Designing a minibinder for an HscB co-chaperone homolog

The target is a homolog of the co-chaperone HscB from Myxococcota, possibly a single domain of it.

Target sequence: MDPFETLALPRRFGLDLKLAEARHLELSKTLHPDRYVGAPPNERRLALSRAVEVNEAWRALRDPIKRAEAILRLSGLEAEVGETREPKPSGAFLMEVMEAREALEEAKASRDAARVEGVVREARAQLGDAERALARAIDPVLDQGGGAAELRAAIPLLGRLRYAARLLEEARNAEDDLM

The starting binder has 94 residues: GFAALYARLRELVKNKPASEFEKGSGELEAVVKKMLETANEDELKHILAALNSLSVDLAEPAKKDPDKAKRKKFIDELTDAALDRLEEVRARNA

Computed backbone of the complex, before any changes:
């Protein structure tokens, strides 16, 4: 339910992913089926369910989009989070995305691997910028005990992250297709 | 069933040389994903626990050996597929 609580991590967007991965491994070791051989059936069943929760939590936190969604939902913004519920990005940002997609389509059509690699690099940079912007919008608010009202400003930044991630995925797929 | 499939997974990722892993992993991936299509929630939990045990067993070897790191990645990708399927099954049952 709460992936930060499940992995004993602070509720922050700017998460130490190495620490999160280490916490995931430590918990997974303690829930290894070999440790429950001979245990009562209900105890084995609880350990099984707990292991699933630990894996779900890790998946939720290792992905920056899911991580931001989790924070916003836990902060009382569940009704406002989700692609169909969120406001559309600004027109200027949408034009940037459309231009990048056109550049990718041209590079794909010409089978220009170097140009596709360039789009991948730019998409990765945009993704990093979007992640940093989210961290700046979320983490100081959480550190000061702020809530839904202050965190609502992060919702458009999550939208930007979604578009950047989608562009990177498309560019990586194009790169794989040329190999 | 799953017990036989798990034994094949375990053998492939823990005991087989790299060439046999590379040769066999695609077919075994397809078999696992086919099984995920019909698994109920309890079966998915058992599959996830088994995959988790393999991932844990590979964690230390993966730090030292790029081949073992590839095998861990293979198992972790199957784990993600099983989690996707569990999410779908829970949504249907909700």
């Amino acid at each position: 339910m709460d992936p930060f609580e499940t992995l004993a991590l602070p509720r922050r967007f700017g998460l130490d992913l190495k620490l999160a991965e280490a916490r995931h491994l430590e918990l997974s070791k303690t829930l290894h089926p070999d440790r429950y051989v001979g245990a009562p059936p209900n105890e084995r069943r609880l350990a099984l369910s707990r292991a699933v929760e630990v894996n779900e939590a890790w998946r939720a936190l290792r992905d920056p989009i899911k991580r931001a969604e989790a924070i916003l939902r836990l902060s009382g913004l569940e009704a406002e989070v989700g692609e169909t519920r969120e406001p559309k990005p600004s027109g200027a940002f949408l034009m940037e995305v459309m231009e990048a997609r056109e550049a990718l389509e041209e590079a794909k059509a010409s089978r220009d691997a170097a140009r596709v690699e360039g789009v991948v690099r730019e998409a990765r940079a945009q993704l990093g910028d979007a992640e940093r912007a989210l961290a700046r919008a979320i983490d100081p608010v959480l550190d000061q005990g702020g809530g839904a009202a202050e965190l609502r400003a992060a919702i458009p930044l999550l939208g930007r992250l979604r578009y950047a991630a989608r562009l990177l995925e498309e560019a990586r797929n194009a790169e794989d297709d040329l190999m | 069933g799953f017990a036989a499939l798990y034994a094949r997974l375990r053998e492939l990722v823990k005991n087989k040389p790299a060439s046999e892993f590379e040769k066999g992993s695609g077919e075994l991936e397809a078999v696992v994903k086919k099984m995920l299509e019909t698994a109920n929630e309890d079966e998915l939990k058992h599959i996830l626990a088994a995959l988790n045990s393999l991932s844990v067993d590979l964690a230390e070897p993966a730090k030292k050996d790029p081949d073992k790191a590839k095998r861990k990645k293979f198992i972790d990708e199957l784990t993600d597929a099983a989690l996707d399927r569990l999410e779908e099954v829970r949504a249907r049952n909700a």

The site is mostly helical. It includes the target's Leu25, Ser28 and Lys29, a loop bearing His32 and Pro33, nonpolar Leu48 and Val52, and polar Asn55, Glu56, Arg59 and Arg62. Every structure and binding verdict here is computed, not measured. Mutations are always in the binder, and each step starts from the running best.

1. Problem: Gain, loss or no change from lysine in place of Leu48 and tyrosine in place of Arg90? The leucine rests against the target's Val52, and the arginine forms a salt bridge with its Glu56. Solution: A large predicted loss. No reliable binding pose emerges. Putting a charge against valine and removing an ion pair could each be costly, but their effects cannot be separated.

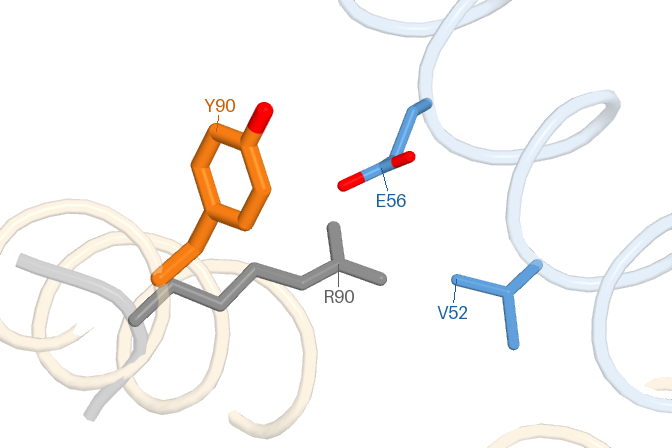
Tyrosine in place of Arg90, overlaid on the earlier pose near the target's Val52 and Glu56, with the old side chain gray, the new one orange and target residues blue. These views use one predicted model apiece and draw its polar contacts as dashes; the text follows the consensus of the predictions, so the two can differ.

2. Problem: With tyrosine in place of His46 and valine in place of Asp84, is the variant a stronger or weaker binder than the running best? The histidine touches the target's Leu48, and the aspartate pairs with its Arg59. Solution: Much weaker, as predicted. The binder again cannot be placed with confidence. Valine cannot pair with arginine, though the bulky tyrosine may also contribute.

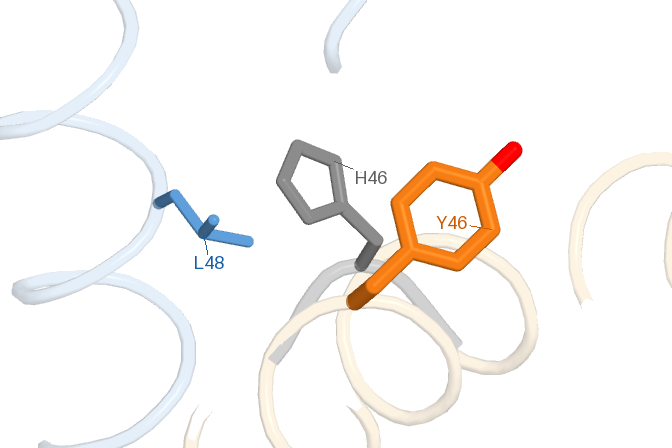
Tyrosine in place of His46, beside the target's Leu48.

3. Problem: Is isoleucine in place of Val56 going to make binding worse? The valine nestles among the target's Leu25, Ser28, Lys29 and His32. Solution: Yes, the prediction is worse. Isoleucine keeps the other contacts but loses His32, and the binder's Asn52 loses its hydrogen bond to the target's Ser28. The hollow seems too snug for an extra carbon.

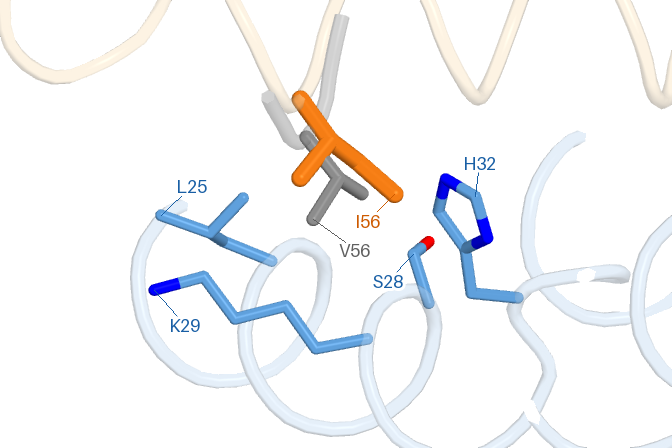
Isoleucine in place of Val56, with the target's Leu25, Ser28, Lys29 and His32.

4. Problem: Is isoleucine in place of Lys45, with glutamate in place of His46, worth pursuing for binding? The lysine lies against the target's Leu48 and Val52, and the histidine against that same leucine. Solution: Yes, it is predicted to bind better, and becomes the running best. Ile45 covers the same nonpolar patch without a charge, while Glu46 forms a salt bridge with the target's Arg44. The binder's Ala49 and Leu83 gain contacts, although its Glu87 lets go of the target's Arg59. Either mutation could account for the gain.

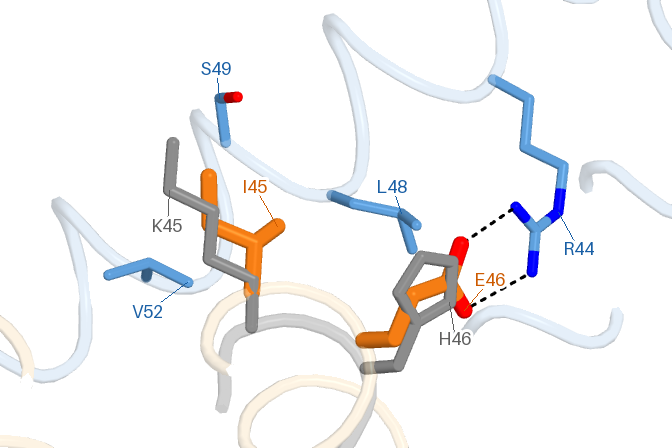
Isoleucine in place of Lys45 and glutamate in place of His46, with the target's Arg44, Leu48, Ser49 and Val52.

5. Problem: Should I expect isoleucine in place of Leu48 to leave binding intact, or change it? This leucine leans on the target's Val52. Solution: Expect a change for the better, and the mutation is kept. Ile48 still meets Val52. Elsewhere, the binder's Asn52 reaches the target's Asn55, Asp57 hydrogen-bonds to the target's His32, and Glu87 regains its salt bridge. The different branching may let the helix settle more comfortably.

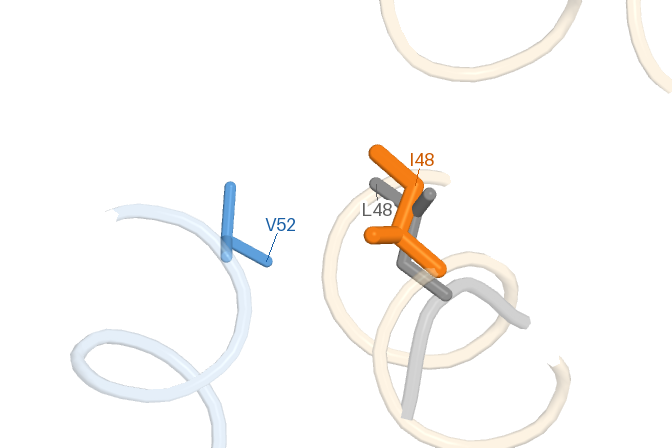
Isoleucine in place of Leu48, beside the target's Val52.

6. Problem: Gain, loss or no change from phenylalanine in place of Leu83? The leucine contacts the target's Asn55, Glu56 and Arg59. Solution: A predicted loss. The ring additionally reaches the target's Val52, and the binder's Asp80 gains a salt bridge to Arg59. However, that arginine loses its backbone hydrogen bond with Asp80 and its pairing with the binder's Glu87. A rigid ring probably disturbs this polar network.

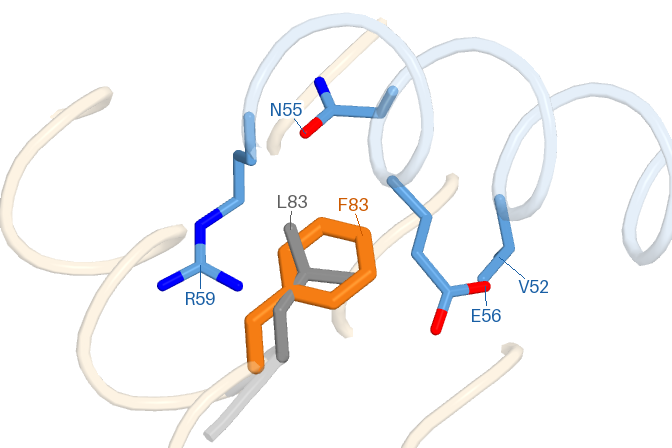
Phenylalanine in place of Leu83, with the target's Val52, Asn55, Glu56 and Arg59.

7. Problem: Does methionine in place of Leu83, which touches the target's Asn55, Glu56 and Arg59, make a stronger or weaker binder than the running best? Solution: Stronger, by prediction, and it is carried forward. Methionine also reaches the target's Val52, and the binder's Asp80 again gains the salt bridge. This time the other links to Arg59 survive, though the binder's Asn52 slips off Asn55. A flexible chain apparently fills the space without crowding the arginine.

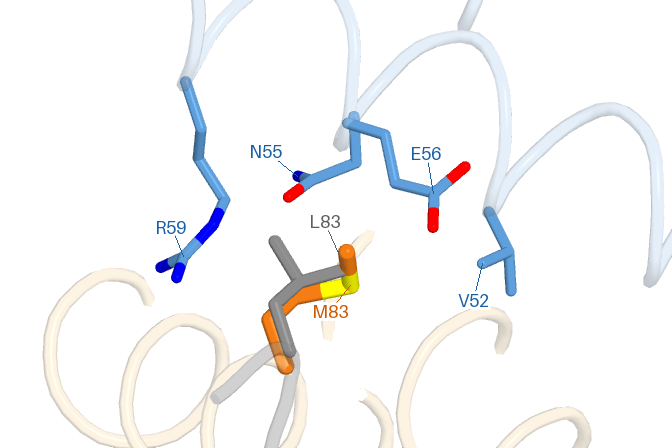
Methionine in place of Leu83, with the target's Val52, Asn55, Glu56 and Arg59.

8. Problem: Is the variant with tryptophan in place of Asn52 going to bind worse? The asparagine hydrogen-bonds to the target's Ser28. Solution: Yes, far worse in the prediction. Tryptophan keeps a hydrogen bond to Ser28 and lies against the target's His24, Ser28 and Asn55. These contacts do not explain the drop, although the ring may simply be too bulky.

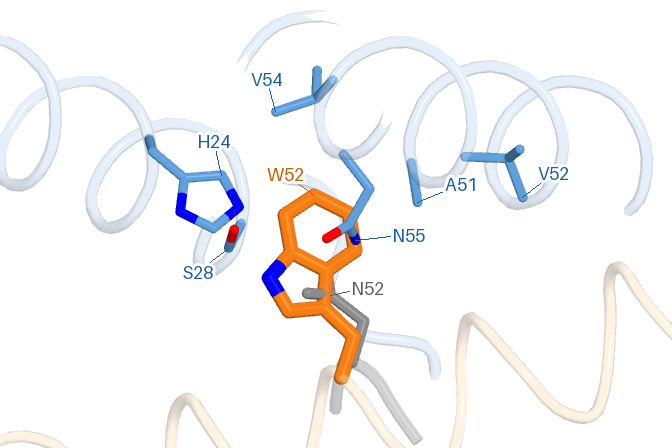
Tryptophan in place of Asn52, with nearby target residues including His24, Ser28 and Asn55.

9. Problem: Is glycine in place of Ser53, with glutamine in place of Leu54, worth pursuing for binding? The serine sits against the target's His32 and Pro33, while the leucine has no lasting contact with the target. Solution: Not for binding, which is predicted to stay about the same, so neither is kept. Gly53 trades the serine's packing for a backbone hydrogen bond to His32, perhaps an even exchange. Gln54 also stays clear of the target.

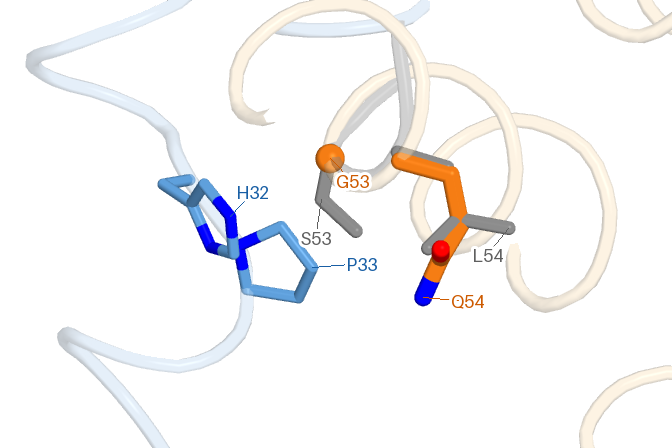
Glycine in place of Ser53 and glutamine in place of Leu54, with the target's His32 and Pro33.

10. Problem: Should I expect leucine in place of Ala49 to leave binding intact, or change it? The alanine touches the target's Leu48. Solution: Expect a large change for the worse. Leucine keeps that contact and reaches the target's Pro33, but the binder's Ile48 comes away from the target's Val52. The larger side chain probably props the surfaces apart.

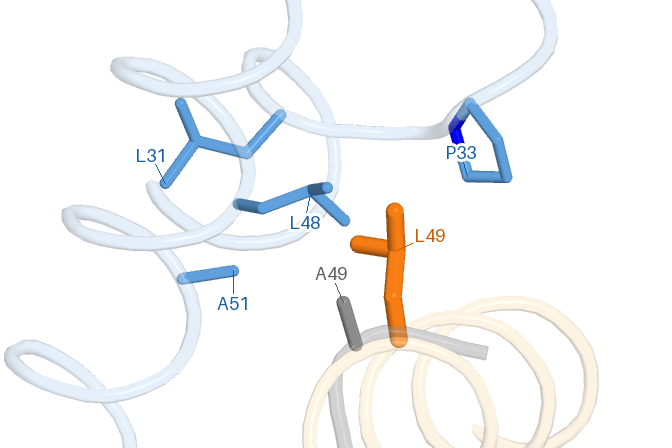
Leucine in place of Ala49, with the target's Leu31, Pro33, Leu48 and Ala51.

11. Problem: Gain, loss or no change from glutamate in place of Asp84, which forms a salt bridge with the target's Arg59? Solution: A predicted loss. Glutamate only grazes the arginine, and the backbone hydrogen bond between the binder's Asp80 and Arg59 disappears. Since the charge is unchanged, side-chain length seems to matter.

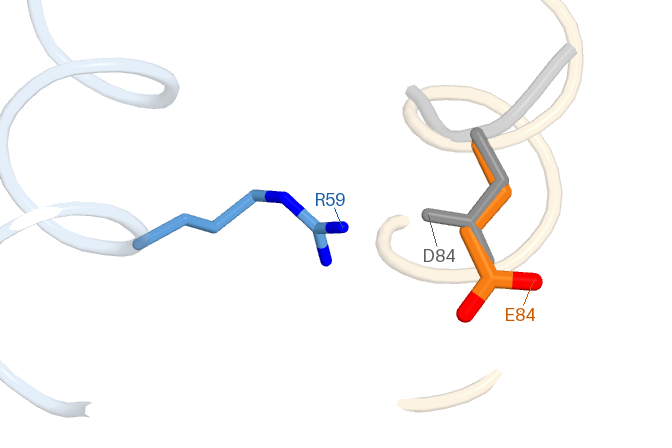
Glutamate in place of Asp84, beside the target's Arg59.

12. Problem: With valine in place of Ala49 and serine in place of Asp80, is the variant stronger or weaker than the running best? The alanine meets the target's Leu48. The aspartate pairs with the target's Arg59 and Arg62 and shares a backbone hydrogen bond with Arg59. Solution: Far weaker, as modelled. Val49 reaches the target's Pro33, while Ser80 loses the salt bridges and hardly meets Arg59. The binder's Ile48 parts from the target's Val52, and its Val56 and Asp57 from the target's His32. Crowding and lost charge may both contribute.

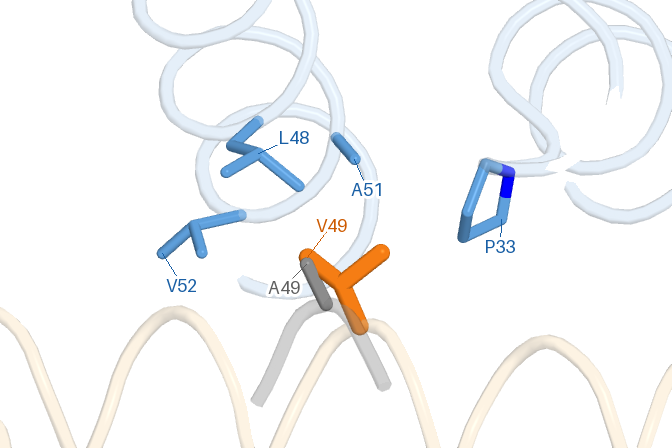
Valine in place of Ala49, with the target's Pro33, Leu48, Ala51 and Val52.

13. Problem: Are leucine in place of Glu46 and glutamate in place of Asp80 going to make binding worse? In the running best, Glu46 just brushes the target's Leu48, and Asp80 holds its Arg59 and Arg62. Solution: Yes, predicted binding is much worse. Leu46 settles against the target's leucine, and Glu80 keeps the salt bridges but lacks the backbone hydrogen bond to Arg59. That missing bond may matter, as may the lost charge near the target's Arg44.

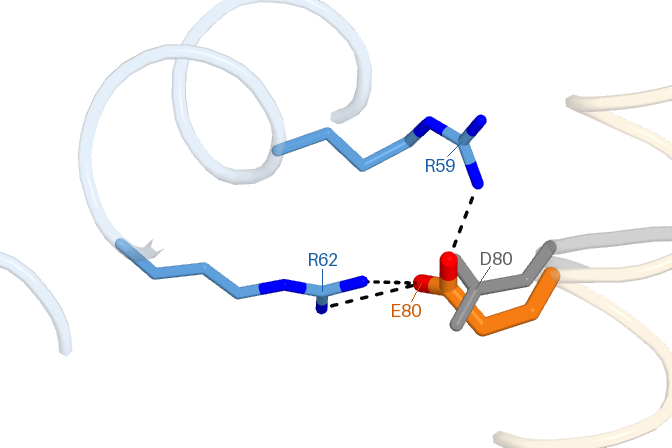
Glutamate in place of Asp80, with the target's Arg59 and Arg62.

14. Problem: Is isoleucine in place of Asn52, with glycine in place of Ser53, worth pursuing for binding? The asparagine hydrogen-bonds to the target's Ser28, and the serine touches its His32 and Pro33. Solution: Yes, it is predicted to bind better, and both mutations are kept. Ile52 gives up the hydrogen bond and rests on the target's Asn55, which the binder's Met83 leaves. Gly53 makes a backbone hydrogen bond to His32, and the binder's Phe2 now meets the target's Pro33, Arg44 and Leu48. Glycine brought no net gain in step 9, which hints at isoleucine or the combination, but neither mutation is tested alone.

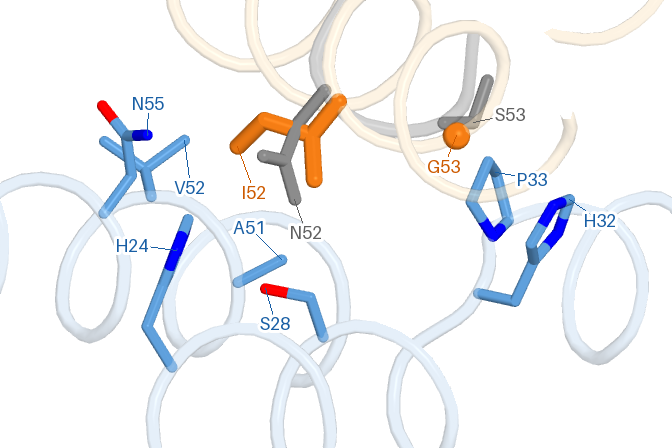
Isoleucine in place of Asn52 and glycine in place of Ser53, with nearby target residues including Ser28, His32, Pro33 and Asn55.

15. Problem: Should I expect aspartate in place of Ala49 and glycine in place of Asp57 to leave binding intact, or change it? The alanine contacts the target's Leu48, and Asp57 hydrogen-bonds to its His32. Solution: Expect it to change greatly, for the worse. Asp49 puts a charge against the target's Pro33 and Leu48, Gly57 loses the hydrogen bond, and the binder's Phe2 loses its hold on the target. Either mutation could be responsible.

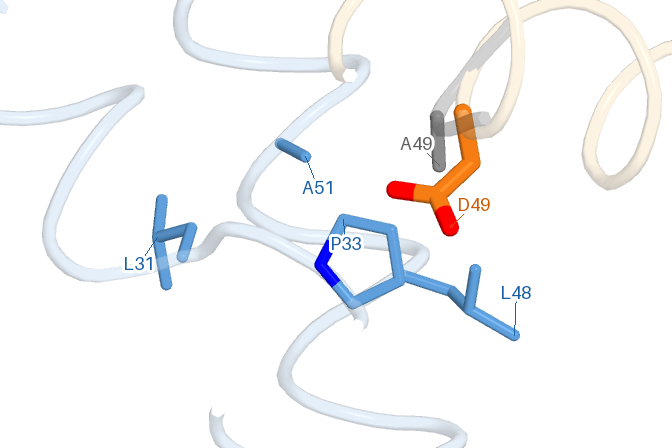
Aspartate in place of Ala49, with the target's Leu31, Pro33, Leu48 and Ala51.

The best design overall comes from step 14 and carries Ile45, Glu46, Ile48, Ile52, Gly53 and Met83. Its interface is modelled with confidence, and it is predicted to bind far better than the start.

Final sequence: GFAALYARLRELVKNKPASEFEKGSGELEAVVKKMLETANEDELIEIIAALIGLSVDLAEPAKKDPDKAKRKKFIDELTDAAMDRLEEVRARNA

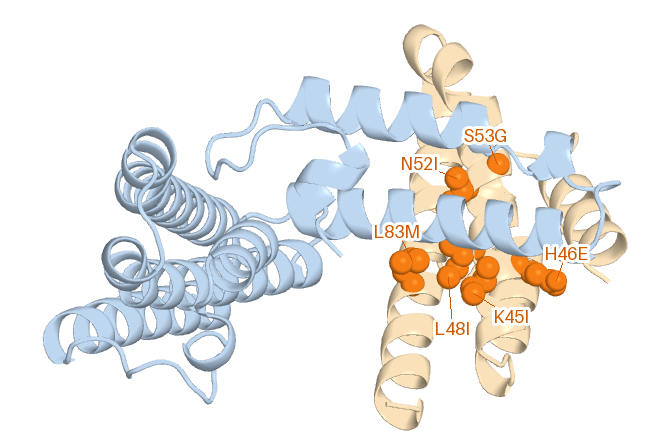
The final complex, with the target pale blue, the binder pale orange and side chains that differ from the start shown as orange spheres.

What does this target want from a binder? The predictions favor closely fitted nonpolar side chains on the third helix: isoleucines at 45 and 48 over the target's Leu48 and Val52 patch, alanine at 49, and valine at 56 beside the target's Leu25 and His32. Ile52 and Gly53 are favored as a pair, with Gly53 and Asp57 hydrogen-bonding to the target's His32.

On the fourth helix, they favor flexible methionine at 83 and short aspartates at 80 and 84, facing the target's Arg59 and, for Asp80, Arg62. The binder's Glu87 and Arg90 add salt bridges to the target's Arg59 and Glu56. The binder's Phe2, Tyr6 and Arg10 cover the target's loop around Pro33 and Asp34, though these positions are never varied.

The predictions argue against large rings at binder positions 52 and 83, extra bulk at 49 or 56, and lengthening or neutralizing the aspartates at 80 and 84, although only glutamate at 84 tests those aspartates in isolation. Added contacts tend to be favored only when the neighboring interactions survive.